Side-chain edits in a nanobody against ClpS

The target is the ATP-dependent Clp protease adapter protein ClpS from Actinomycetota.

Target sequence: MWVMVVTLAPIEPKVRPNTTWQHESAPVDITAARWVTIVWDDPVNLMAYVTYVFQKLFGYSEPHATKLMLQVHNEGKAVVSMGSRESMEVDVSKLHAAGLWATMQQDR

Starting nanobody, numbered sequentially along the chain: QLQLVESGGGLVQAGGSLRLSCTASGSTPSMGWFRQGPGKEREFVAYINWRTGSTYYADSVKGRFTISRDNAKNTLYLQMNSLKSEDTAVYYCAAKILSIIGEWVWGKGTRVTVSS

A model of the two together, with the target as the first chain:
Amino acid sequence: MWVMVVTLAPIEPKVRPNTTWQHESAPVDITAARWVTIVWDDPVNLMAYVTYVFQKLFGYSEPHATKLMLQVHNEGKAVVSMGSRESMEVDVSKLHAAGLWATMQQDR
Amino acid sequence: QLQLVESGGGLVQAGGSLRLSCTASGSTPSMGWFRQGPGKEREFVAYINWRTGSTYYADSVKGRFTISRDNAKNTLYLQMNSLKSEDTAVYYCAAKILSIIGEWVWGKGTRVTVSS
Repeated sequence: MWVMVVTLAPIEPKVRPNTTWQHESAPVDITAARWVTIVWDDPVNLMAYVTYVFQKLFGYSEPHATKLMLQVHNEGKAVVSMGSRESMEVDVSKLHAAGLWATMQQDR
Repeated sequence: QLQLVESGGGLVQAGGSLRLSCTASGSTPSMGWFRQGPGKEREFVAYINWRTGSTYYADSVKGRFTISRDNAKNTLYLQMNSLKSEDTAVYYCAAKILSIIGEWVWGKGTRVTVSS
């Protein structure tokens, strides 16, 4: 019997990642603080479903979610969110709960 | 309905190697590995895109684990080298069926214990 935590809590609307960059803050902190979540293409992806997931999980507009989905489809991957390590761990978990292949990495 | 059966888990000393297998009852192009350590949430380990052959790994296993497949046997492999105590977990094969949007199919899991 399989009793794993395969279902995450209901996904709340997420405030868009703060993309305001303050380059005059501590430069060392900037190099160490940025993480991204990457969604990877797979042969099972339905384009409309992937678009829907990006809208639902991240509150993105349909045009923006569609652009990300097309990057996944055409380029094999897309960065779908950016922020702290802890926030990206949550985003990856939500994407896995939605049935998408996703990883996180430090931005560089 | 698609079924996944993992095997190859066991007890191994740190620095050792294990090879996990996952046999699928039918063909699916979307398979990979997750694991769940004691008291931890399930985490991604590795994925291979069966159409392109591209491989993807969690940072914690990159360079030590290798994912591969045998299309003729509908079998997915995870070669785990240079094992560490933090690799101790139940390893789950995961797959998606093209007709079931957003839903994973999971195996029962195979336990890997790495002792020091």

All structures and effects on binding described here are computed predictions, not measurements.

Round 1 applies P29L/Y47L to the starting design, the first incumbent. Binder Pro29 rests against target Pro43 and Val44, while binder Tyr47 lies on target Trp101 and hydrogen-bonds to the backbone of Asp41. The predicted effect on binding is strongly detrimental. No reliable bound arrangement emerges. Leucine cannot supply tyrosine's hydrogen bond, but either edit could be responsible.

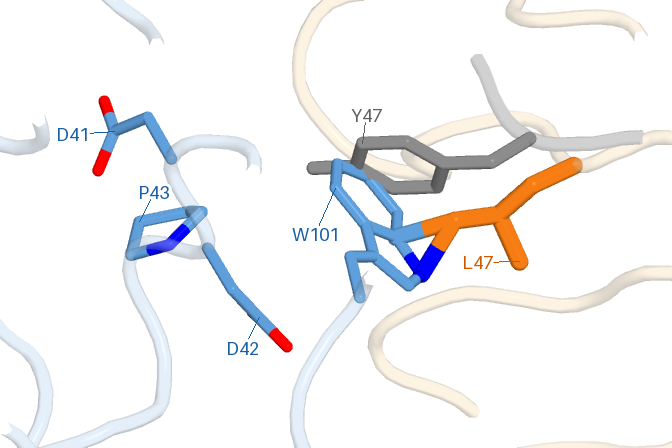
Y47L is shown with the old side chain in gray, the new one in orange, and target Asp41, Asp42, Pro43 and Trp101 in blue. In every panel, a dashed line is a polar contact in that particular model; the text follows the consensus of the predictions, so the two can differ.

Round 2 tries L98Y, where the binder's leucine touches target Val44. The edit is predicted to destabilize the complex greatly. The variant's placement is uncertain, and a long, rigid ring may fit poorly where leucine sits.

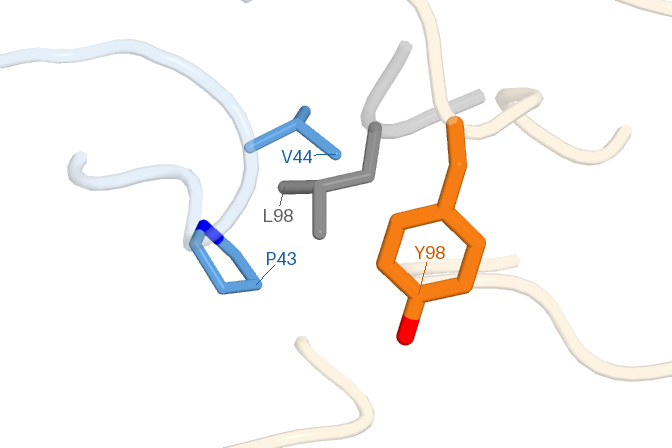
L98Y is shown beside target Pro43 and Val44.

Round 3 makes I97T at a binder residue that only grazes target Val44. Predicted association is heavily disfavored relative to the incumbent. No dependable complex is modelled, and so slight an original contact does not explain the loss.

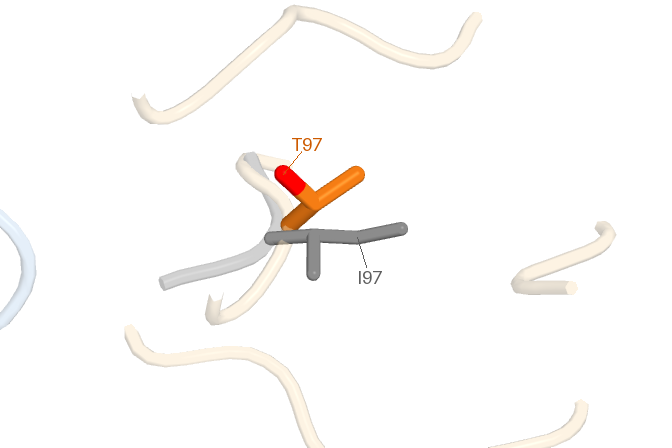
I97T is overlaid on the earlier pose, with no target residue near enough to draw.

Round 4 tests P29A/Y47F, returning to the binder's proline on target Pro43 and Val44 and its tyrosine on target Asp41 and Trp101. If tested, the pair is expected to come out far behind the incumbent. Its contacts cannot be assigned. Phenylalanine keeps the ring without the hydroxyl and alanine frees the backbone, and either change might matter.

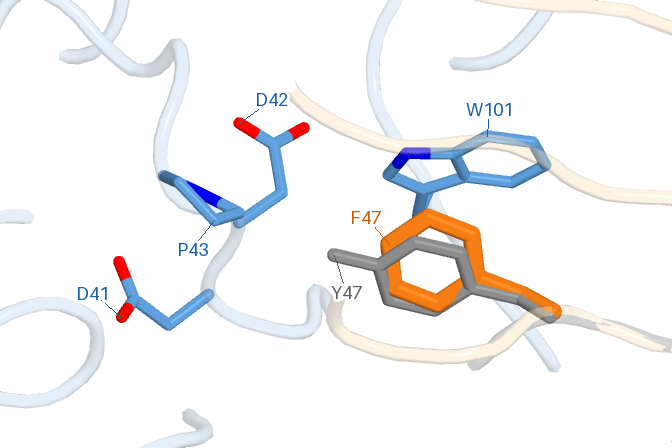
Y47F is overlaid on the earlier pose near target Asp41, Asp42, Pro43 and Trp101.

Round 5 uses P29H to change only the proline that meets target Pro43 and Val44. The binder is predicted to be much looser than the incumbent. It finds no convincing position on the target, which suggests that proline's compact, nonpolar ring or its backbone restraint is important here.

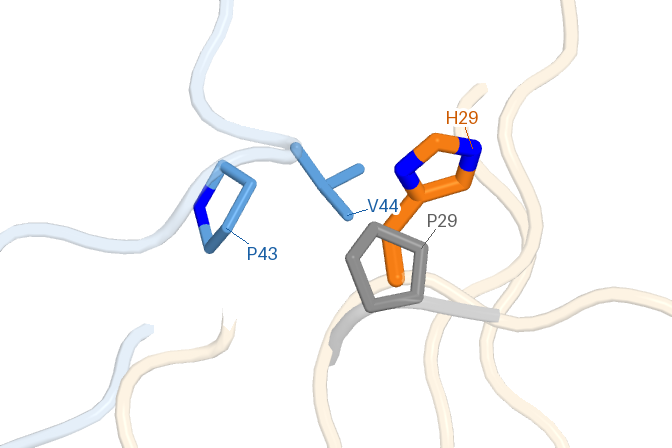
P29H is overlaid on the earlier pose beside target Pro43 and Val44.

Round 6 introduces Y56L, replacing a binder ring that leans on target Trp40. The computed effect on binding is severely detrimental. The new geometry is unresolved, but leucine probably cannot match the broad face that tyrosine offers a tryptophan.

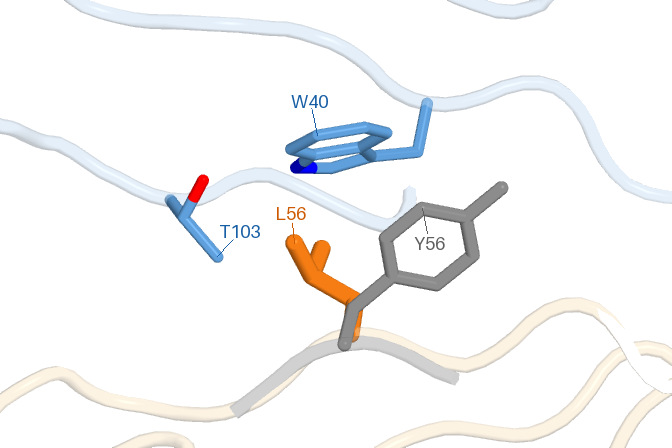
Y56L is overlaid on the earlier pose near target Trp40 and Thr103.

Round 7 combines P29A/K96A. Binder Pro29 touches target Pro43 and Val44, and binder Lys96 lies along target Val44 and Gly99, hydrogen-bonding to the glycine's backbone. The pair is predicted to destabilize the complex sharply. No trustworthy pose results. Both alanines offer less packing surface, though their effects cannot be separated.

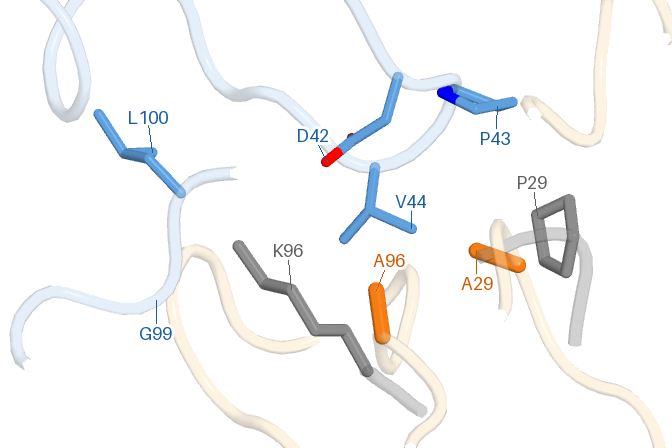
P29A/K96A is overlaid on the earlier pose among target Asp42, Pro43, Val44, Gly99 and Leu100.

Round 8 makes I100P in the binder's third variable loop, where the isoleucine has no lasting target contact. Predicted association is strongly favored over the incumbent, and the edit is carried forward. Pro100 only brushes target Leu46 and Tyr49. Elsewhere, binder Tyr47 gains contact with target Trp40, and binder Leu98 leaves target Val44. With so little direct contact, proline may work by holding the loop in a suitable shape.

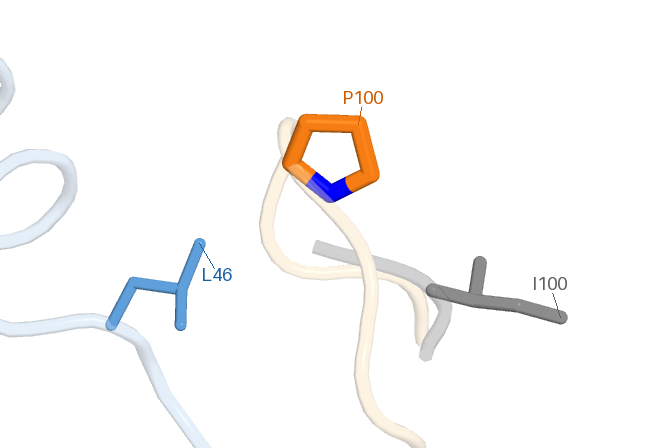
I100P is shown near target Leu46, with the old binder overlaid on the variant's pose.

Round 9 tries R51Y/P100S. In the incumbent, Arg51 lies against target Pro43, and Pro100 skims target Leu46 and Tyr49. In a test, this variant would be expected to trail the incumbent by a wide margin. Its binding mode is unclear. Serine could relax the loop, or tyrosine could fit poorly beside target Pro43.

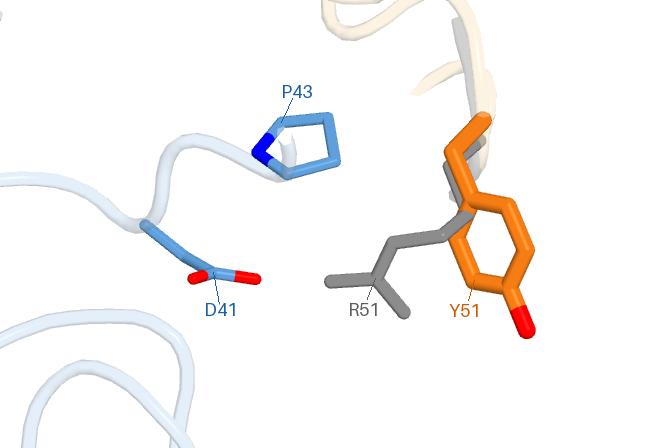
R51Y is overlaid on the earlier pose near target Asp41 and Pro43.

Round 10 repeats L98Y, now that the binder's leucine rests on target Leu46. Binding is predicted to be far looser than the incumbent's. The tyrosine meets target Val44 instead of Leu46. Losses in two backgrounds suggest that this position suits the smaller aliphatic side chain.

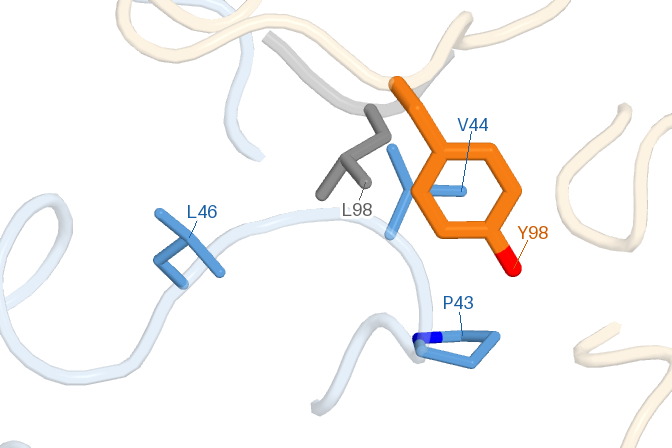
L98Y is shown with target Pro43, Val44 and Leu46.

Round 11 pairs N49H/S99M. Binder Asn49 hydrogen-bonds to the backbone of target Asp41 and touches Pro43, while binder Ser99 just reaches target Leu46. The modelled effect on binding is strongly unfavorable. His49 keeps the packing but lacks the hydrogen bond, and Met99 finds no steady partner. The binder shifts: its Arg51 leaves target Pro43, its Lys96 loses a hydrogen bond to target Asn45, and its Ile101 trades a backbone hydrogen bond to target Tyr49 for packing. Histidine's bulk may cause this, although methionine could contribute.

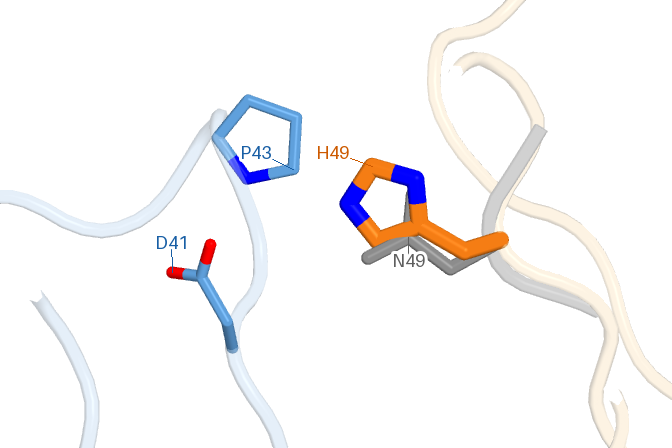
N49H is shown near target Asp41 and Pro43, with the old binder overlaid on the variant's pose.

Round 12 tests R51H/P100Y, again replacing the arginine on target Pro43 and the proline near target Leu46 and Tyr49. A large destabilization of the complex is predicted. The binder cannot be placed reliably. As in round 9, losing the proline is a plausible cause that cannot be separated from losing the arginine.

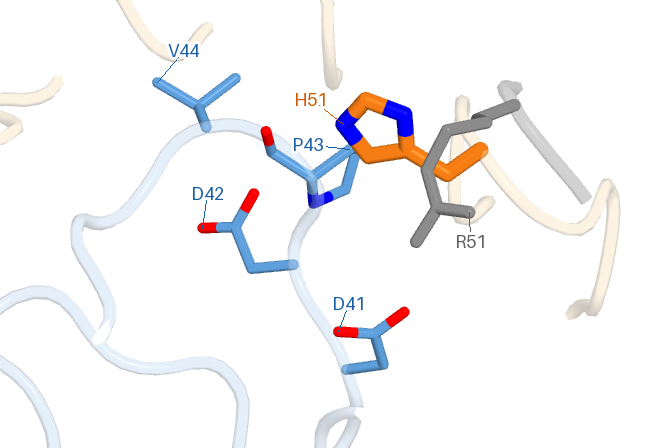
R51H is overlaid on the earlier pose beside target Asp41, Asp42, Pro43 and Val44.

Round 13 makes W50G, removing a binder side chain with no persistent target contact. Predicted association is favored over the incumbent, and the edit is kept. Gly50 has no steady partner either, and binder Lys96 loses its hydrogen bond to target Asn45, so the contacts do not explain the gain.

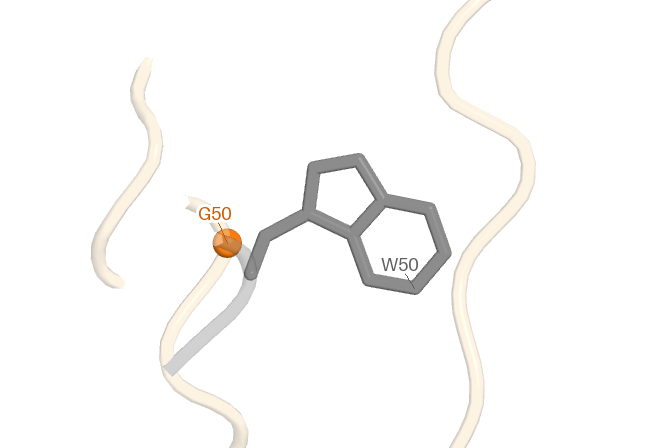
W50G is shown with no target residue close enough to draw.

Round 14 introduces S30R. The binder's serine hydrogen-bonds to target Asp42 and Trp101 and sits against Val44. If tested, the variant is expected to fall far behind the incumbent. No well-defined complex appears. Although arginine can pair with aspartate, it is probably too large for this polar niche.

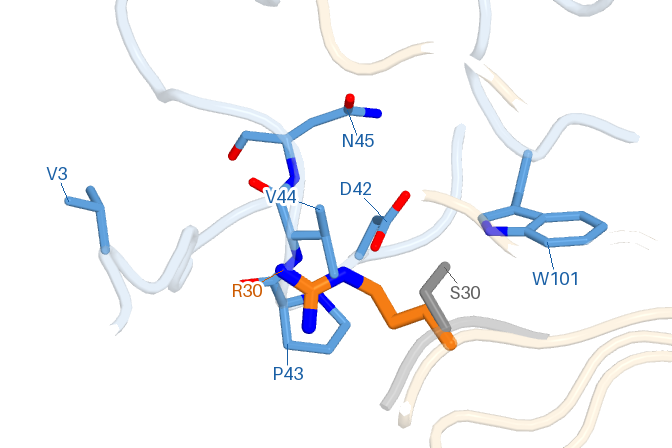
S30R is overlaid on the earlier pose among target residues including Asp42, Val44 and Trp101.

Round 15 tries G32W, where the binder's glycine lightly touches target Trp101. The prediction is a much looser binder than the incumbent. Its contacts remain uncertain, but an indole here would likely crowd the target's tryptophan.

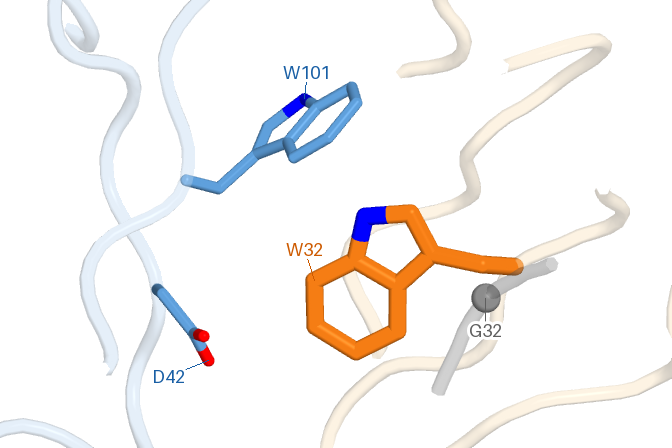
G32W is shown beside target Asp42 and Trp101.

Round 16 combines S99L/W104F. Binder Ser99 grazes target Leu46, while binder Trp104 lies on target Gly99 and Trp101 and hydrogen-bonds to the backbone of His96. The predicted effect on binding is favorable, and both edits are kept. Phe104 gives up the hydrogen bond and nestles against target His96, Gly99, Leu100 and Trp101, while binder Leu99 has no steady contact. Binder Lys96 gains packing with target Asn45 but loses it with Trp101, along with its hydrogen bond to the Gly99 backbone. Binder Ile101 exchanges its backbone hydrogen bond to target Tyr49 for packing. The smaller ring may fit this patch better, but neither edit is tested alone.

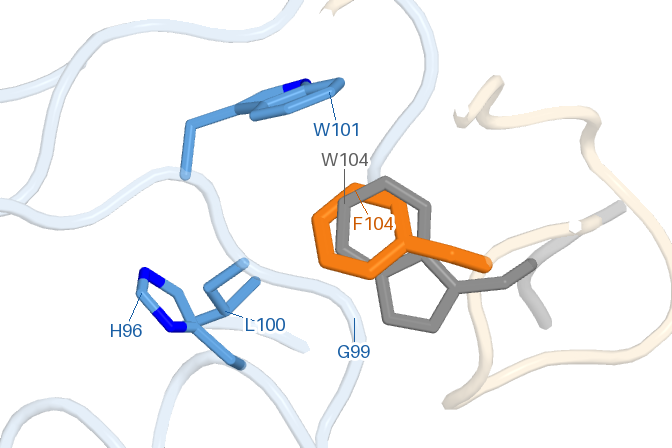
W104F is shown with target His96, Gly99, Leu100 and Trp101.

The best design overall carries W50G/S99L/I100P/W104F. It is predicted to bind far better than the start, with a confidently modelled interface.

Final sequence: QLQLVESGGGLVQAGGSLRLSCTASGSTPSMGWFRQGPGKEREFVAYINGRTGSTYYADSVKGRFTISRDNAKNTLYLQMNSLKSEDTAVYYCAAKILLPIGEFVWGKGTRVTVSS

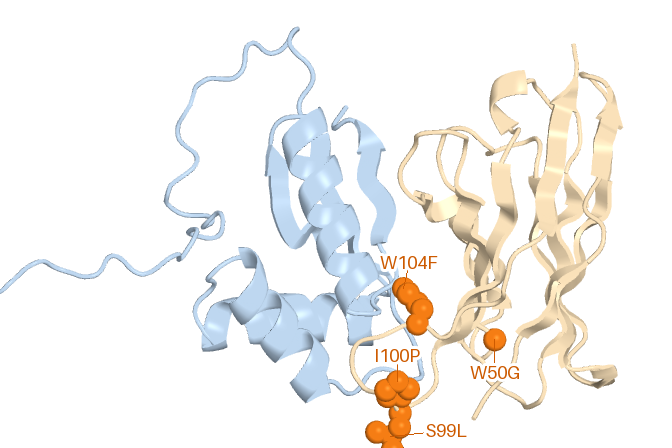
The whole final complex shows the target in pale blue, the binder in pale orange, and the side chains that differ from the start as orange spheres.

The predictions favor a binder that surrounds target Trp101 with aromatic rings. Binder Phe34, Phe44 and Phe104 each meet both that tryptophan and target His96. Binder Tyr47 bridges target Trp101 and Trp40, and binder Tyr56 adds a second ring against Trp40.

Along the target loop from Asp41 to Leu46, they favor close packing and well-placed hydrogen bonds. Binder Tyr47 and Asn49 bond to the backbone of target Asp41, and the binder's small Ser30 bonds to target Asp42 and Trp101. Binder Pro29, Arg51, Lys96 and Leu98 lay their nonpolar surfaces along this loop, while binder Ile101 covers target Tyr49.

At binder positions with little direct contact, the predictions prefer Pro100, Gly50 and Ile97. They disfavor bulkier side chains at binder positions 29, 30, 32 and 98, and leucine in place of the ring at 56.